Edits to a minibinder against an actinomycete flavodoxin-like protein

The target is a flavodoxin-like domain-containing protein from Actinomycetes.

Target sequence: MSGNVSAEKELQALVVYESMFGCTEQVARAVAEGLRIEGVAVTLTDVRDAAPADESEFDLLVVGAPTHAFSLSRPSTRADAVRQGAEPEVATTGVREWLAAMGAASGAPDRLAAVFDTRVTKVRRLPKAAGTRAAHVLTRHGYDLVSRPTPFLVEDLKGPLVTGELHHAVTWGRVVALAARQRLHPTPAPVR

Starting binder sequence: MSYTFKEVLEMVEKADTDEDEEKALEAMKKLKKEYLKNPGKYLKNKKDRIFAVKFEGTLRYLD

The two are predicted to dock like this:
Amino acid sequence: MSGNVSAEKELQALVVYESMFGCTEQVARAVAEGLRIEGVAVTLTDVRDAAPADESEFDLLVVGAPTHAFSLSRPSTRADAVRQGAEPEVATTGVREWLAAMGAASGAPDRLAAVFDTRVTKVRRLPKAAGTRAAHVLTRHGYDLVSRPTPFLVEDLKGPLVTGELHHAVTWGRVVALAARQRLHPTPAPVR
Amino acid sequence: MSYTFKEVLEMVEKADTDEDEEKALEAMKKLKKEYLKNPGKYLKNKKDRIFAVKFEGTLRYLD
């Protein structure tokens, strides 16, 4: 069962997430499960513990973050989350800062990414979200996004996730894995 | 200064930089404040009512 026999095609994914109240972490774990079901080797890390992307080896980067208003968190909105009961450590950094630390020319043209965000169900129809912003930044760094930024819905600020969203996250992880493999190993033009 | 829902939505859609996003966030906070004081001013026409429905949840959580 060693990966060495099949390792020449084993996709490596890094999943980095930011979470204030636990919902985005739950989604990230479910996404990682979906990736692993499809044979992807997954490193899953909280953004507070993540090494710079430039110092990590991966074929696929998955980034997940909670939507604060219409975008990624910022120091003021993380401070608001702490005031509302989040652990103080969530205020020290976020996906916004992690992405900003990438070198301007460091993204490989063939690096793959996918993004997701969590948002309160009542605001799911806004034109922008954390995932939209993350996707924009990753594209400017040369990442190729394998899917549209994808929202996962929470009932309220502190959760819980809307019923069915964890299953949706597992399925999404599987779809992302398959899309990434197709980008790395495109099949000859089949009947389309 | 009074913002319309359309103006704030356009600021959000056009935001490219962190500074753009900060300006849009401040406009949303001002709109929330004005909307809560006088909802009727912001619900005069069909377009504003449609935008208000889109932003109601966001306006509720901007604190």

Nothing here is measured experimentally; all structures and binding effects are computed predictions.

The first mutant carries L9→M in the binder's first helix and M28→Q in its second. As a result, predicted affinity rises over the starting design. M9 keeps the leucine's packing on target P127 and also reaches target F70, while Q28 still rests on F70. Elsewhere, binder F55 joins them on that ring and R60 gains a backbone hydrogen bond to target Q84, though binder E21 loses a salt bridge to target R74. Fuller burial of F70 may explain the gain. This mutant becomes the baseline.

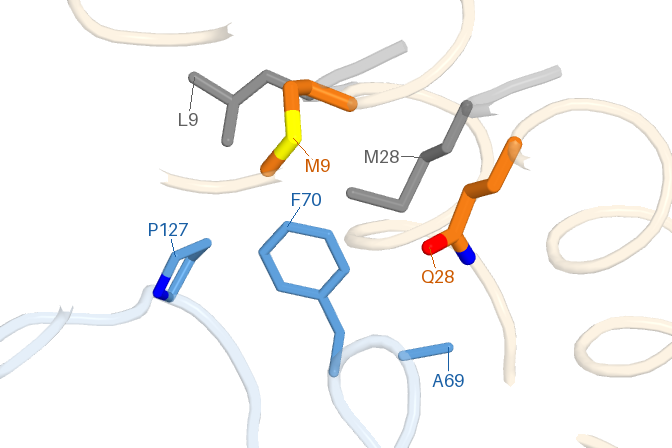
L9→M and M28→Q near target A69, F70 and P127, with old side chains gray, new ones orange and target residues blue. Each close-up shows one of several predicted models, with close polar atoms joined by dashes; the discussion ignores those that don't recur across predictions.

With E21→P and E22→D in the second helix, the predicted verdict is a severely impaired binder. In the baseline, E21 hydrogen-bonds to target S71 and forms salt bridges with R96 and R133, while E22 pairs with target R74. The mutant has no reliable docked position. Proline removes a charge and tends to disrupt helices, and aspartate has less reach, so either could contribute.

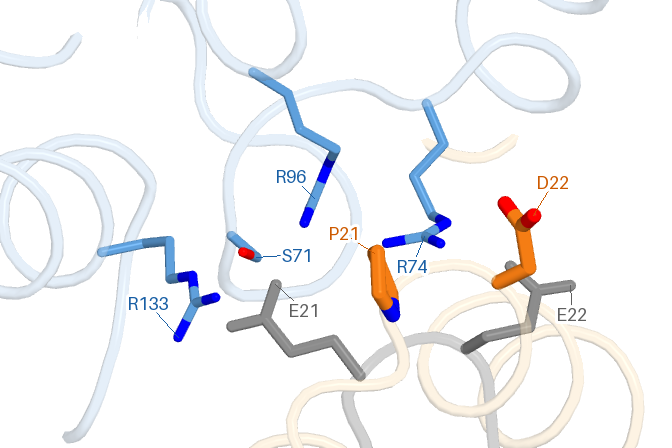
E21→P and E22→D overlaid on the baseline pose, with target S71, R74, R96 and R133.

For K54→F in the third helix and D63→S at the C-terminus, modelled binding improves. The lysine packs only on target F70 and L126, whereas phenylalanine adds V123, R125 and P127. An aromatic ring plausibly suits this largely nonpolar patch better than a charged chain. Position 63 only grazes the target in either form, and binder R60 loses its bond to target Q84. Both edits enter the baseline.

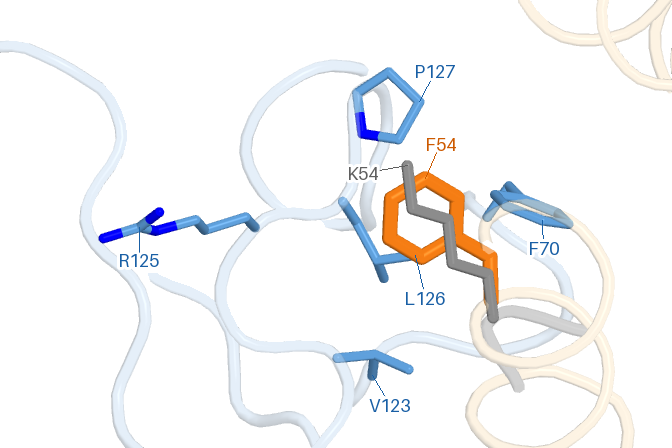
K54→F beside target F70, V123, R125, L126 and P127.

As a result of E21→D and L25→M, both in the second helix, predicted affinity falls. D21 retains the glutamate's partners, and M25 packs on target A69, R74 and T77, where leucine makes little contact. However, binder A15 and D18 lose backbone hydrogen bonds to target K128 and R74, respectively. The shorter acid may keep its salt bridges only by shifting the binder, although its effect is not isolated.

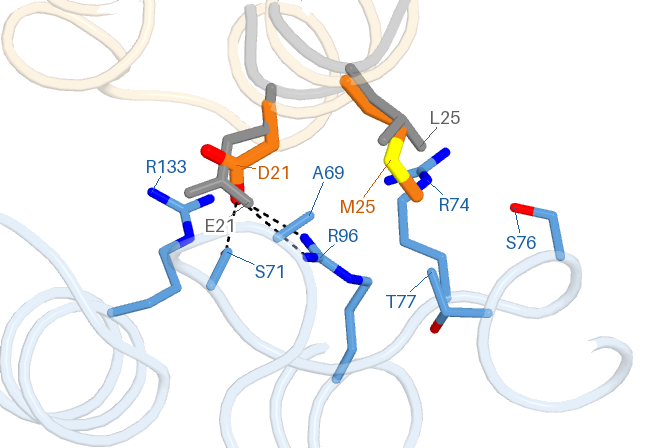
E21→D and L25→M with target A69, S71, R74, S76, T77, R96 and R133.

The next mutant pairs F54→E with L62→V in the third helix, and the computed verdict is a weaker binder. Glutamate only skims the patch that phenylalanine covers, valine gives up the leucine's packing on target L157, and binder F55 comes away from target F70. Lost nonpolar contact at both sites is the likely cost.

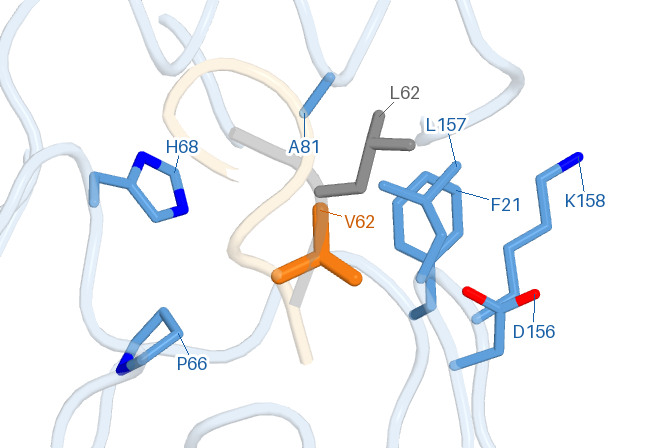
L62→V among target F21, P66, H68, A81, D156, L157 and K158.

For D16→E, in the loop after the first helix, together with E21→Y, binding is expected to deteriorate sharply. Baseline D16 hydrogen-bonds to target R133 and H136 and forms a salt bridge with R140. The mutant cannot be placed with confidence. Its loop edit preserves charge, whereas tyrosine puts a bulky neutral ring where an acid meets two target arginines, making E21→Y the more likely cause.

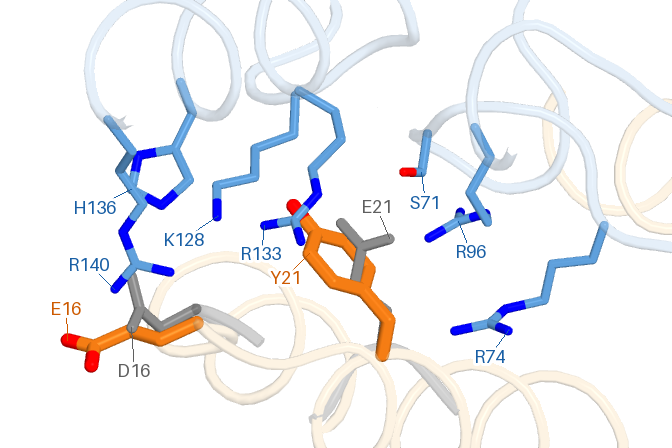
D16→E and E21→Y superimposed on the baseline pose, near target S71, R74, R96, K128, R133, H136 and R140.

Combining E13→Q, E21→Y, R60→A and L62→Y causes a large loss of predicted affinity, again without a dependable pose. In the baseline, E13 contacts target P127 and K128, L62 packs on target L157, and R60 only brushes it. The four effects cannot be separated, but this mutant shares the loss of the E21 carboxylate with the previous one.

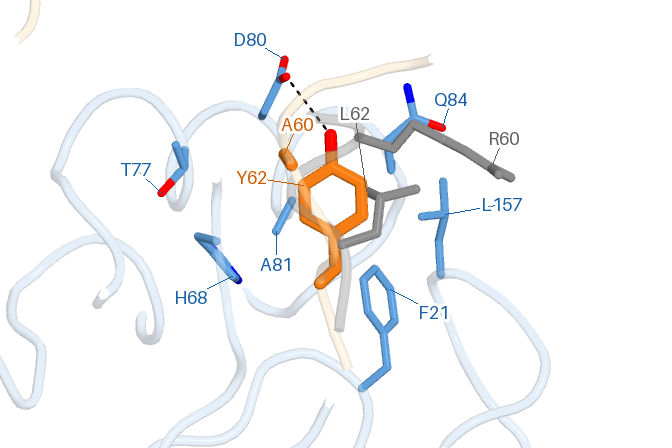
R60→A and L62→Y near target F21, H68, T77, D80, A81, Q84 and L157.

With A15→D in the loop and Q28→E in the second helix, the modelled verdict is a much poorer binder. D15 keeps the backbone hydrogen bond to target K128 and adds a salt bridge, and E28 still packs on target F70. Binder E21 regains its salt bridge to target R74, while D18 loses its backbone bond there. These contacts do not explain so large a drop, though burying a charge against F70 may be costly.

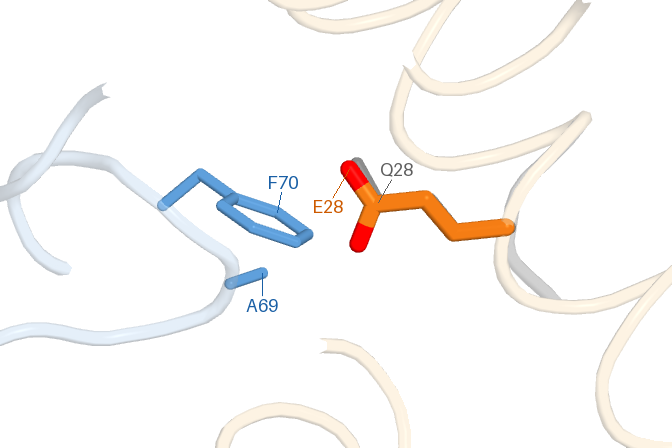
Q28→E next to target A69 and F70.

For D16→S with E22→A, predicted binding is essentially unchanged. Serine keeps the backbone hydrogen bond to target R133 but drops the links to H136 and R140, and alanine gives up the salt bridge to target R74. These charge pairs appear dispensable, perhaps because water competes for them. The baseline retains D16 and E22.

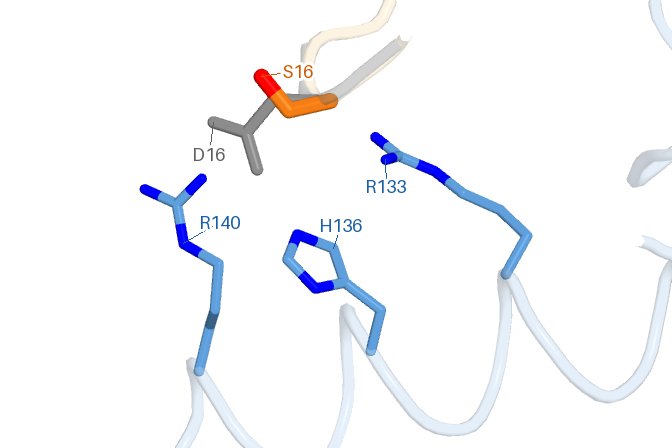
D16→S with target R133, H136 and R140.

As a result of E21→W, F54→Q, L59→Y and R60→W, computed affinity drops steeply, and no convincing complex forms. The edits remove the acid facing target R96 and R133 and the ring on target F70. They also enlarge binder residue 59, which packs on target A69, and residue 60, which hardly engages the target. Lost anchors and crowding are both plausible causes.

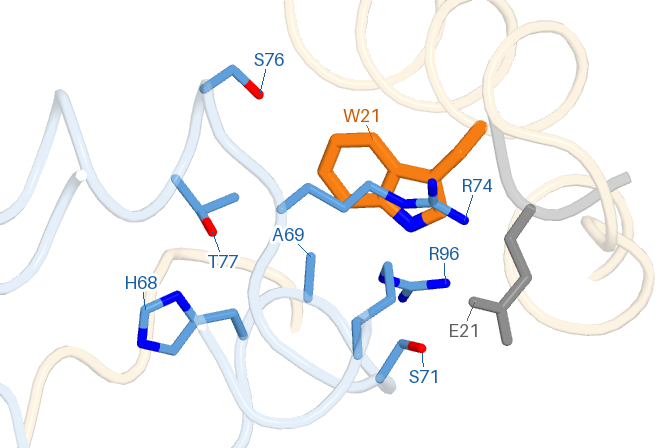
E21→W amid target H68, A69, S71, R74, S76, T77 and R96.

For D16→Y with D18→Q, the predicted verdict is a greatly weakened binder whose placement is uncertain. Baseline D18, early in the second helix, forms salt bridges with target R96 and R133 alongside binder E21. Since the D16→S mutant tolerates losing the charge at 16, the likelier causes are neutralizing position 18 or forcing a large ring into the loop.

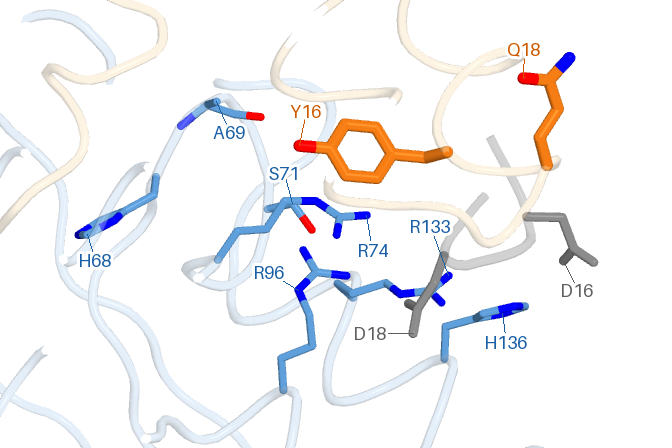
D16→Y and D18→Q laid over the baseline pose, with target H68, A69, S71, R74, R96, R133 and H136.

For the mutant carrying E21→S, F54→I, R60→K and Y61→I, modelled binding deteriorates greatly, and the pose is unresolved. Binder R60 and Y61 make little steady contact in the baseline, so suspicion falls on the lost E21 salt bridges and the lost F54 ring. Serine is small, which suggests that bulk alone does not account for the setbacks involving position 21.

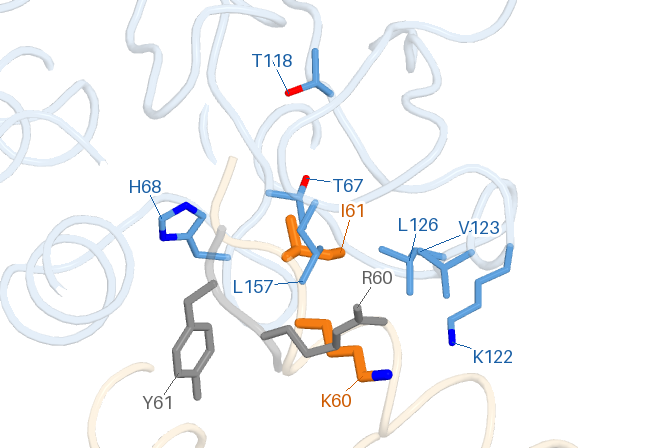
R60→K and Y61→I mapped onto the baseline pose, near target T67, H68, T118, K122, V123, L126 and L157.

As a result of V12→Y in the first helix and L25→D in the second, much predicted affinity is lost. Tyrosine still touches target F70 but loses the valine's packing and backbone hydrogen bond with K128. D25 forms a salt bridge with target R74, yet binder D18 and E22 lose their bonds to that arginine, and Q28 leaves F70. The ring may be too large for its site, and the new acid may merely compete for R74.

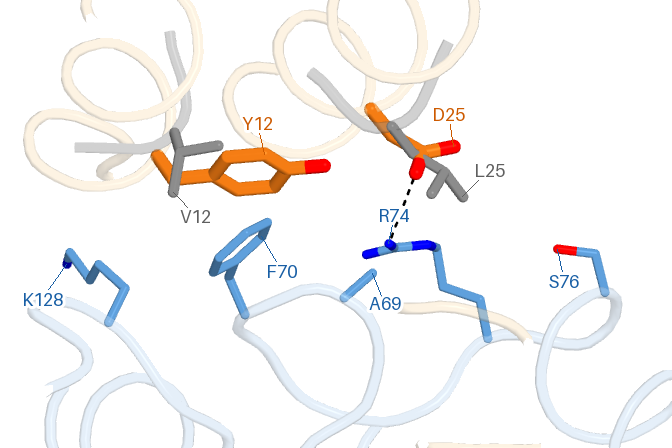
V12→Y and L25→D with target A69, F70, R74, S76 and K128.

With E13→K, D18→E, L25→F and F54→W, the computed verdict is an improved binder. F25 packs on target A69, R74 and T77, where leucine makes only glancing contact. W54 covers target F70, L126 and P127, though no longer V123 or R125. E18 keeps the salt bridges to target R96 and R133, and K13 stays on P127, but each loses a backbone hydrogen bond. Binder Q28 newly packs on target A69 and hydrogen-bonds to its backbone. Better filling around A69 and F70 may drive the gain, although no single edit can be credited. All four enter the baseline.

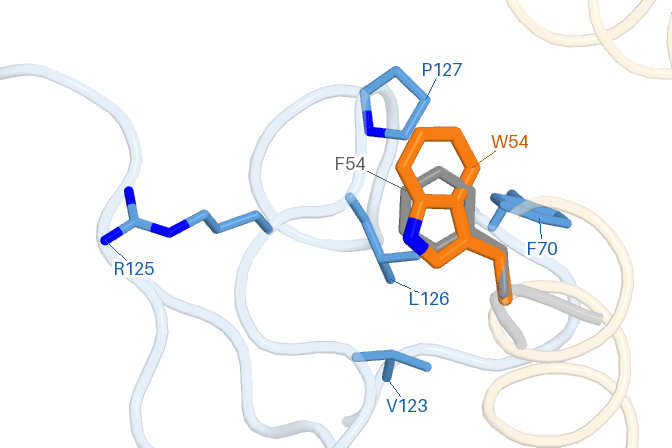
F54→W beside target F70, V123, R125, L126 and P127.

For M9→F with F25→Y, binding is predicted to stay about the same. F9 packs on target F70 and P127 as methionine does, and Y25 keeps its ring contacts while adding a hydrogen bond to target S76. Binder V53 and Y61 gain some packing, while K13, R60 and Y61 lose some. The changes may offset one another, and neither edit is kept.

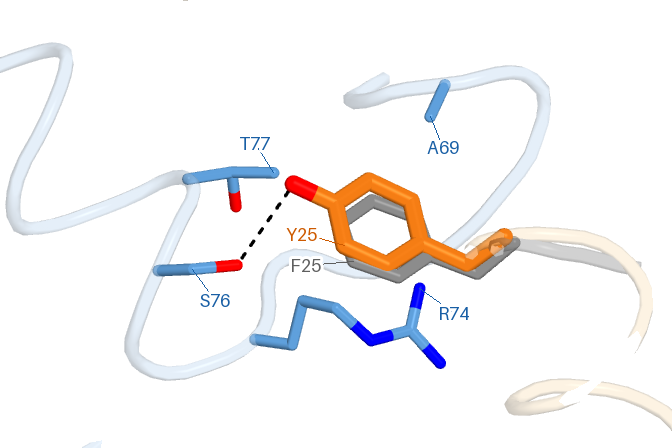
F25→Y with target A69, R74, S76 and T77.

The best design overall carries L9→M, E13→K, D18→E, L25→F, M28→Q, K54→W and D63→S. It is predicted to bind far better than the starting design, with a confidently modelled interface.

Final binder sequence: MSYTFKEVMEMVKKADTEEDEEKAFEAQKKLKKEYLKNPGKYLKNKKDRIFAVWFEGTLRYLS

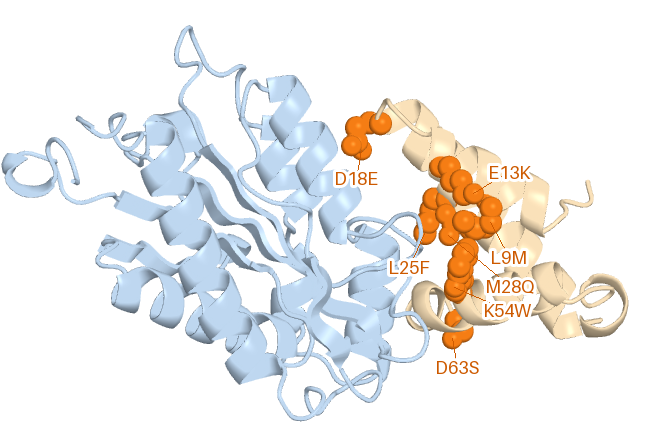
The final complex, with the target pale blue, the binder pale orange and side chains that differ from the start as orange spheres.

The predictions favor a binder that surrounds target F70 and the neighboring A69, L126 and P127 with uncharged side chains. On the binder, that means methionine or phenylalanine at 9, compact valine at 12, an aromatic ring at 25, glutamine at 28 and phenylalanine or tryptophan at 54. Binder F55 and T58 to L62 extend the interface, with T58 pairing backbone to backbone with target A69.

The predictions also favor acids facing target R96 and R133: aspartate or glutamate at binder position 18, and glutamate at 21. Every mutant that replaces E21 fares worse, although each carries other edits too. The salt bridges from binder positions 16 and 22 seem optional. The combinations tried argue against removing the charge at 18 or 21, placing bulky rings at 12 or 16, and adding acids at 15, 25, 28 or 54, even where a new salt bridge forms.